The target was a type II toxin-antitoxin system RelE/ParE family toxin from Chloroflexota.

Target sequence: MTAFQLKIDASVRKRFRHIHPKHAAQIVRRLRMLKTDPRPHNSIKLKGTKSAYRLTAGEYRILYEIDYDAHVVTVFRIMHRGEGY

Starting binder sequence: MEEEALKEFKEVVGLYLDLLFSGSDEKEVDGEYAKEIGELFSEQLAGAESKEEARKLVRELFEFLAKEYPEYYSDEVVRMTLEEFEKILSEQ

Nothing here was measured in the lab; all structures and binding effects were computed predictions.

The first candidate carried L19D, replacing a leucine in the binder's first helix that rested against the target's I8, R13 and F16. The predicted verdict for binding was severe impairment. The variant could not be placed reliably on the target, so there were no new contacts to read. Most likely a short, charged side chain was a poor substitute for leucine beside the nonpolar I8 and F16.

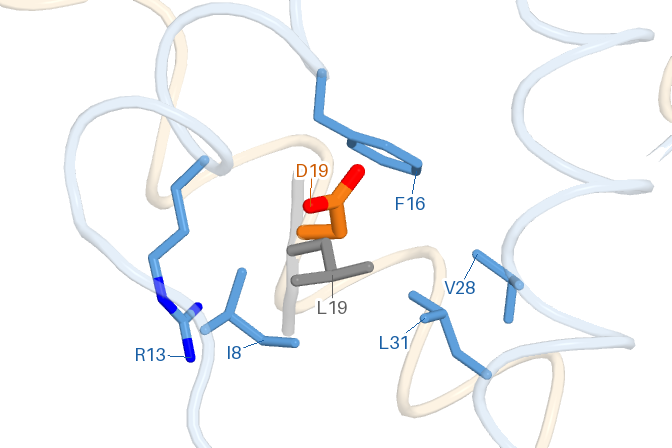
L19D laid onto the earlier design's pose, with the old side chain gray, the new one orange and the target's I8, R13, F16, V28 and L31 blue. Each close-up shows one of several predicted models, with close polar atoms joined by dashes; the text counts only contacts that most of the models share.

G23Q added a side chain to a binder loop glycine that only grazed the target's R13. The swap was predicted to leave an equally good binder. The glutamine lay against the target's R13 and R17, while the salt bridge from binder E91 to target R29 disappeared. Extra contact with these flexible arginines apparently brought no net benefit, and the starting design stayed.

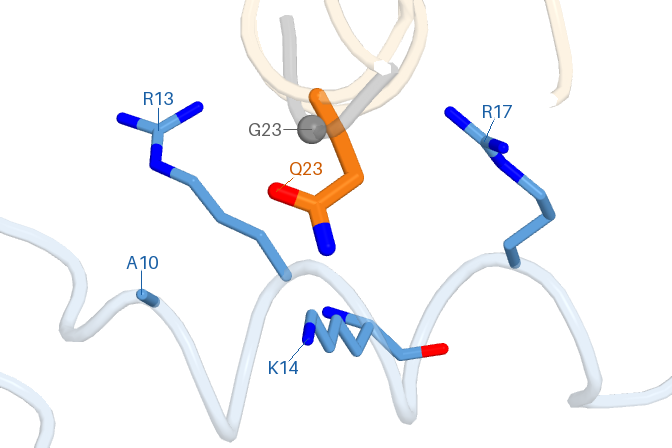
G23Q with the target's A10, R13, K14 and R17.

E84H changed a glutamate in the binder's fourth helix that leaned on the target's K22 and Q26. Against the starting design, it lost on predicted affinity. The histidine only brushed the target's K22 and A25. Both the reduced contact and the loss of a negative charge near a lysine could have contributed.

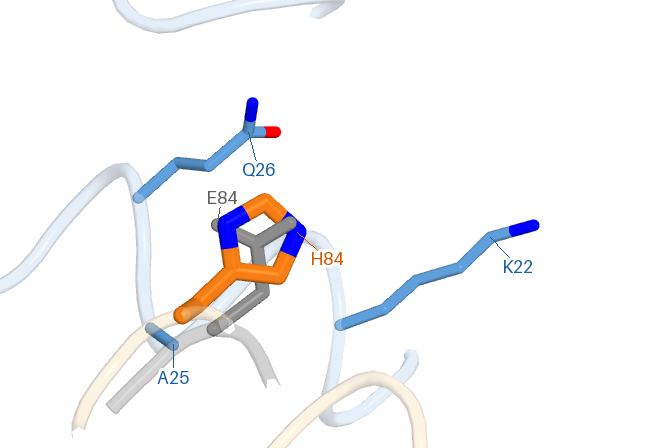
E84H with the target's K22, A25 and Q26.

L15A shortened a first-helix leucine that sat among the target's L6, V28, L31 and R32. With this mutation, the modelled complex appeared far less stable, and no trustworthy binding arrangement emerged. Alanine presumably could not fill the largely hydrophobic patch that leucine had covered.

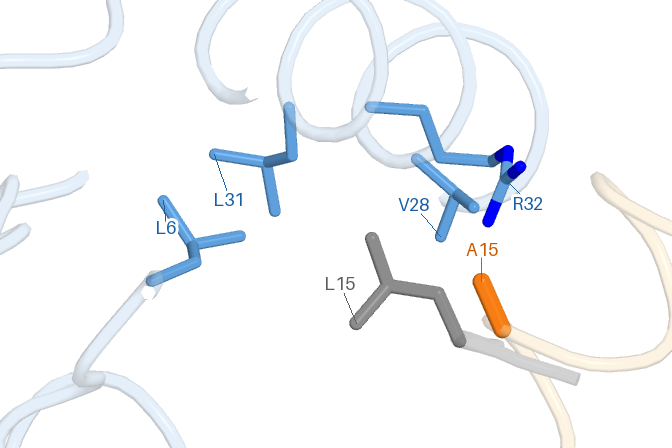
L15A with the target's L6, V28, L31 and R32.

M80E replaced a fourth-helix methionine lying against the target's H20 and K22. The computed verdict was improvement, and this became the best design so far. The glutamate hydrogen-bonded to H20 and stayed against K22, although binder D18 lost a backbone hydrogen bond to target R13. An acidic hydrogen-bond acceptor probably suited this polar, basic spot better than methionine did.

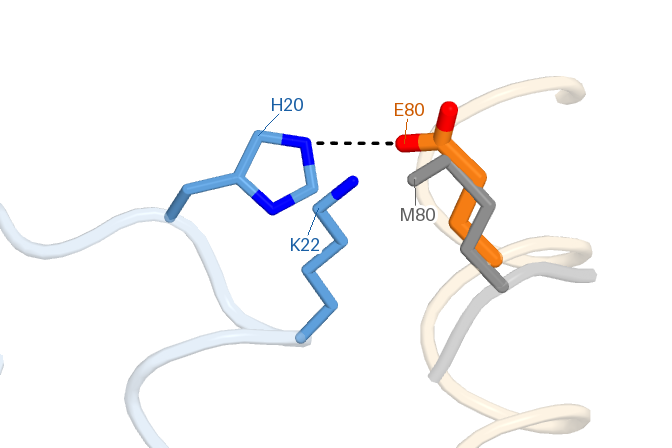
M80E with the target's H20 and K22.

Built on that design, V12G removed a first-helix side chain nestled against the target's V28, R29 and R32. The result was predicted to be a weaker binder. Glycine kept only faint contact with V28 and R32. Binder E8 switched its salt bridge from target R29 to R32, and binder E84 gained contact with target A25 and a salt bridge to R29. These shifts apparently could not make up for the lost packing, and glycine also tends to destabilize helices.

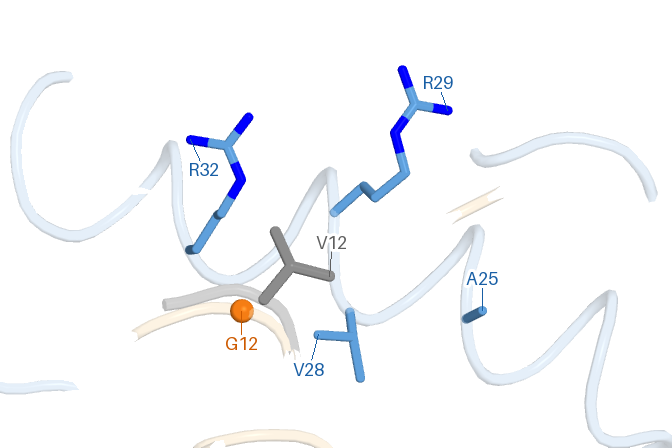
V12G with the target's A25, V28, R29 and R32.

L19I returned to the binder leucine beside the target's I8, R13 and F16. It tied with the best design so far on predicted affinity and was not kept. Isoleucine still pressed against I8 and F16, and met R13 through a backbone hydrogen bond. Binder D18 and S22 also gained backbone hydrogen bonds to R13, and binder L20 reached target R17. Preserving a nonpolar side chain of this size seemed to matter more than those additions.

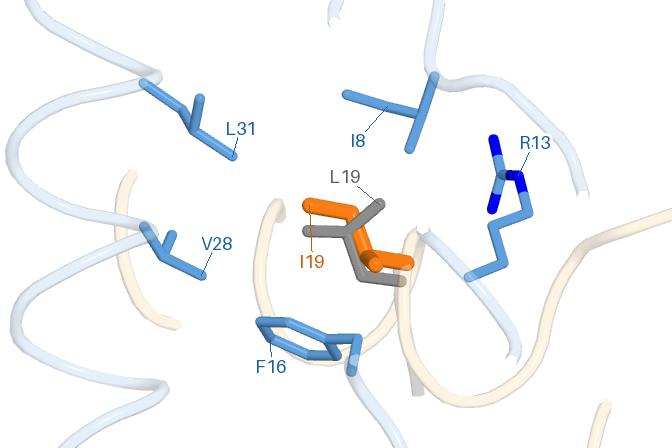
L19I with the target's I8, R13, F16, V28 and L31.

V12I slightly enlarged the binder valine that touched the target's V28, R29 and R32. In the prediction, the complex appeared less stable than with the best design so far. Isoleucine touched the same residues, while binder D18 regained its backbone hydrogen bond to target R13 and binder E80 lost contact with target K22. The contacts did not clearly explain the drop. Since glycine had also fared worse, the site may have been a close fit for valine.

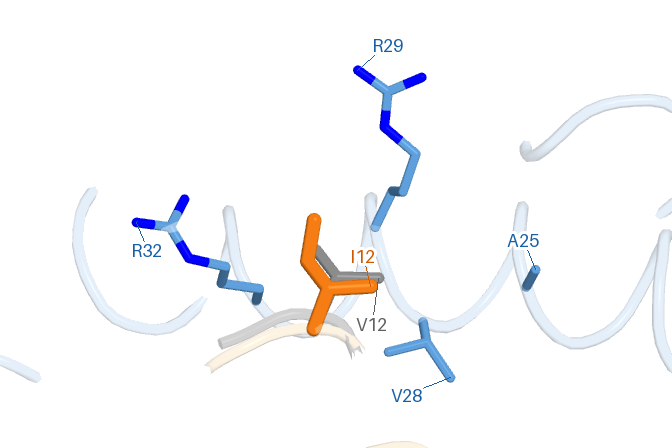
V12I with the target's A25, V28, R29 and R32.

V29I altered a valine in the binder's second helix that had no consistent contact with the target. The predicted verdict was no change. Isoleucine reached the target's R17, but this peripheral contact seemed to add little, and the valine stayed.

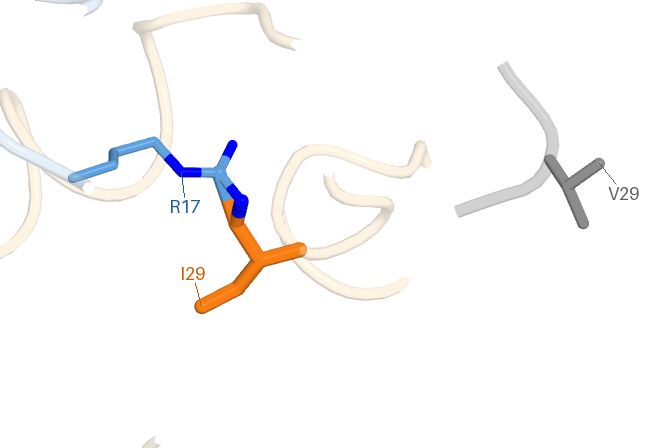
V29I near the target's R17, with the old binder laid onto the new pose.

E91D shortened an acidic residue near the binder's C-terminus that formed a salt bridge with the target's R29. The swap left an equally good binder by prediction and was not adopted. Aspartate made the same salt bridge, suggesting that either side-chain length would serve.

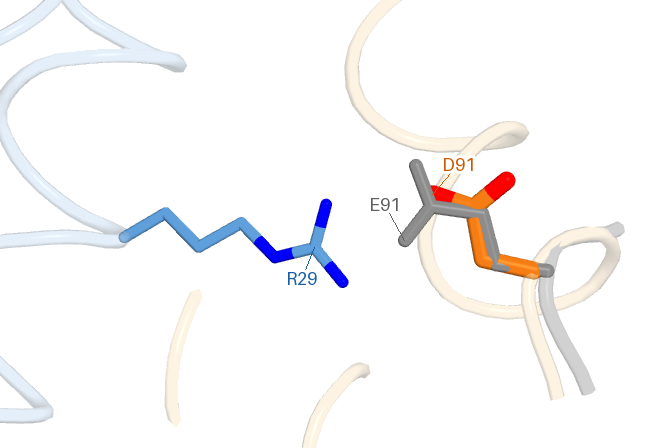
E91D with the target's R29.

Y72K replaced a binder loop tyrosine that skimmed the target's R17, H18 and P21. It won on predicted affinity and became the best design so far, now carrying both M80E and Y72K. The lysine hydrogen-bonded to the backbone of R17 and lay against P21. Adding a positive charge near such a basic surface might seem unpromising, but lysine's long, flexible chain probably let it reach a backbone carbonyl while its nonpolar stretch covered the proline.

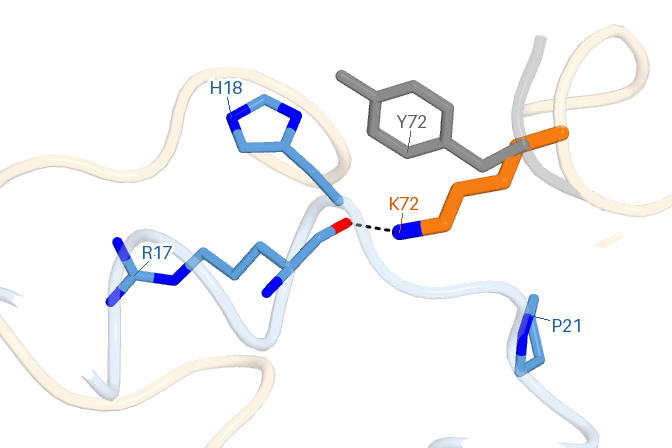
Y72K with the target's R17, H18 and P21.

E84K reversed the charge of the binder glutamate that rested on the target's K22 and Q26 and, in this design, hydrogen-bonded to Q26. Carrying it, the modelled complex appeared less stable. Lysine stayed against both residues but lacked the hydrogen bond, and it put a positive charge beside K22. Together with the histidine result, this suggested a preference for an acidic side chain here.

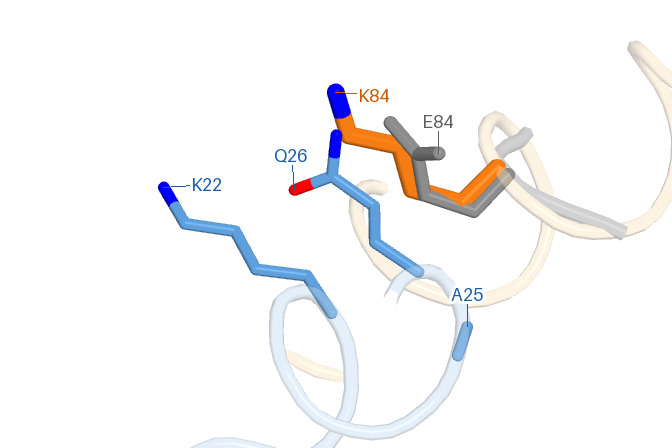
E84K with the target's K22, A25 and Q26.

The next candidate combined D25Y, K72Q and K87L. Binder D25 and K87 had only grazed the target's R17 and R29, respectively, while binder K72 held the backbone of R17 and touched P21. The predicted verdict for the set was impairment. Y25 lay against R17, Q72 merely brushed it, and L87 made no lasting target contact. Elsewhere, binder E80 regained a hydrogen bond to target H20, binder E84 picked up target A25, and binder L15 lost contact with target R32. Giving up the K72 interactions was a plausible cause, but the three mutations were not tested separately.

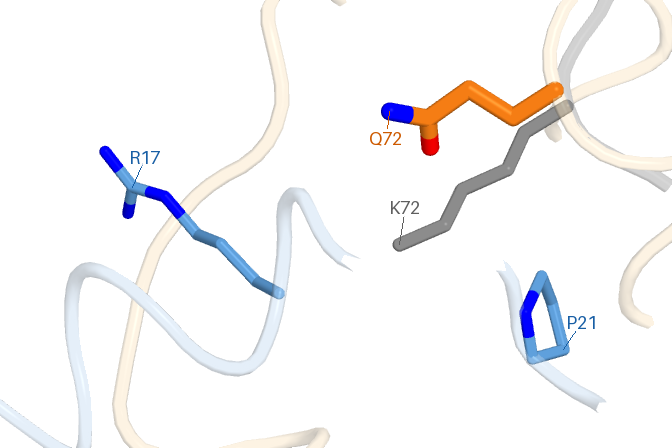
K72Q with the target's R17 and P21.

M1S, S22G and E26I also came together, all in binder loops. M1 and E26 had no regular target contact, while S22 hydrogen-bonded to the target's R13 and made a backbone hydrogen bond with R17. The swaps were predicted to give a stronger binder, and all three were carried into the best design so far. S1 stayed out of the interface, G22 kept only the backbone bond to R17, and I26 settled against R17. Binder D18 also recovered its backbone hydrogen bond to target R13. The loop may have fitted better around these arginines, though no single mutation could be credited.

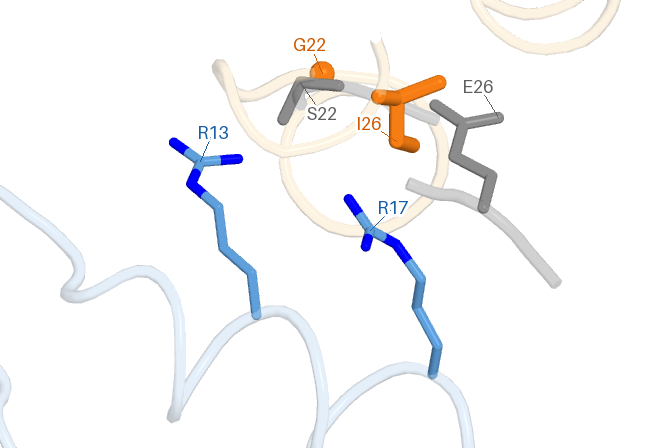
S22G and E26I with the target's R13 and R17.

L19I was tried again in this new background, where the binder leucine still touched the target's I8, R13 and F16. It again tied on predicted affinity, and leucine stayed. Isoleucine kept I8 and F16 and made a backbone hydrogen bond with R13. Binder E84 gained contact with target A25, while binder D18 lost its salt bridge to R13. The two hydrophobic residues looked roughly interchangeable here.

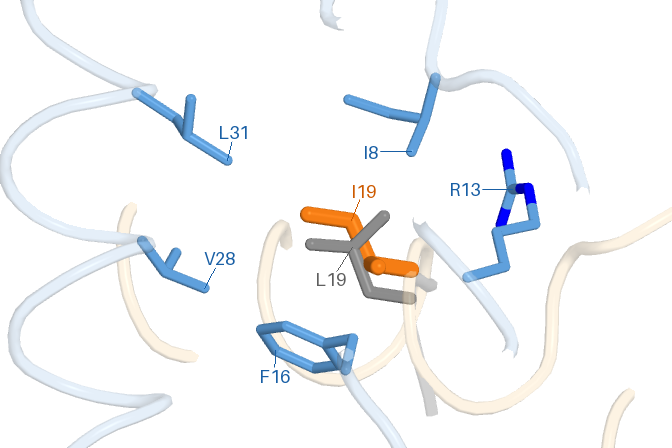
L19I in the updated binder, with the target's I8, R13, F16, V28 and L31.

A66S changed an alanine in the binder's third helix that did not engage the target. The computed complex appeared as stable as before, and the mutation was not kept. Serine made no steady contact either, as would be expected for a small change outside the interface.

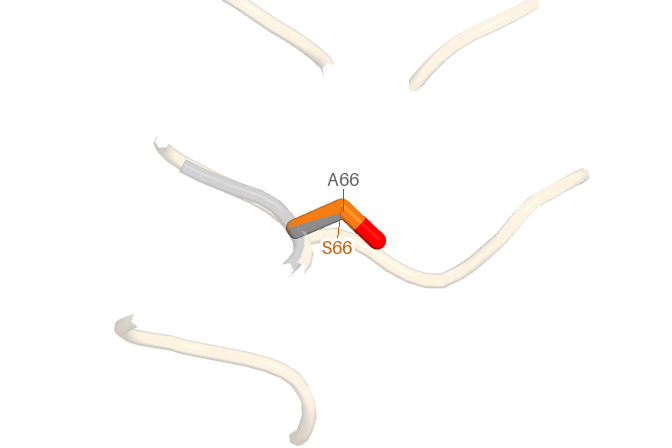
A66S, with no target residue close enough to be drawn.

L19E put a glutamate in place of the binder leucine against the target's I8, R13 and F16. The predicted verdict was impairment. Glutamate still touched I8 and F16 and formed a salt bridge with R13, but binder D18 lost its own bridge to that arginine. The mutation thus seemed to trade one ion pair for another while bringing charge onto a nonpolar patch. Its extra methylene may explain why it did less harm than aspartate had in the starting design.

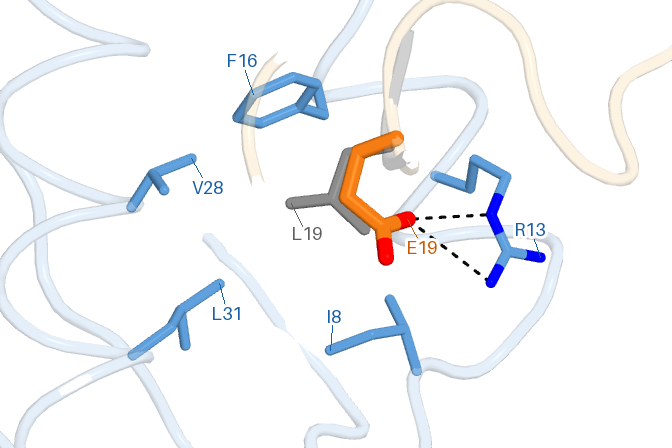
L19E with the target's I8, R13, F16, V28 and L31.

The best design overall carried M1S, S22G, E26I, Y72K and M80E. It was predicted to bind far better than the starting design, with a confidently modelled interface.

Final binder sequence: SEEEALKEFKEVVGLYLDLLFGGSDIKEVDGEYAKEIGELFSEQLAGAESKEEARKLVRELFEFLAKEYPEKYSDEVVRETLEEFEKILSEQ

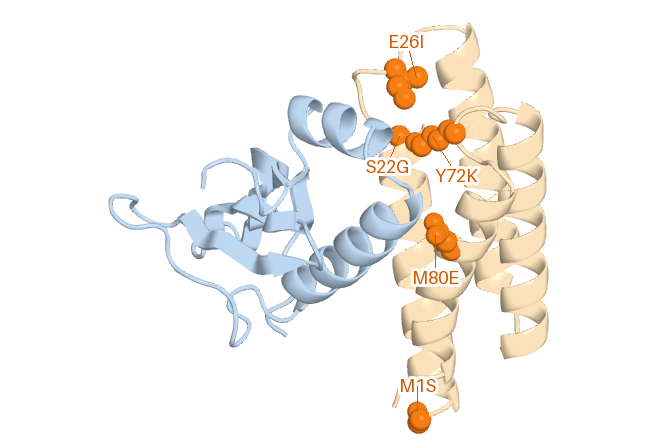
The final complex, with the target pale blue, the binder pale orange and the side chains that differ from the start as orange spheres.

For this target, the predictions favored a hydrophobic core on the binder's first helix. That meant leucine at 15 against the target's L6, V28 and L31, leucine or isoleucine at 19 against I8 and F16, and valine at 12 against V28, R29 and R32. Binder Y16 also covered the target's F16, A24 and V28, though it was never varied.

Around that core, they favored acidic residues facing the target's basic and polar side chains: glutamate at binder position 80 for H20 and K22, and at 84 for K22 and Q26. Either acid served at 91 for target R29, and binder E8, E11, D18 and D25 supplied further salt bridges to target arginines. Lysine was favored at binder position 72, where it reached the target's R17 backbone and P21, and binder G22 and I26 near R17 were favored as part of a set with S1.

The changes to avoid in the binder, by these predictions, were an acid at 19, alanine at 15, glycine or isoleucine at 12, and histidine or lysine at 84. Simply adding contact with the target's R17, as at binder positions 23 and 29, brought no predicted gain.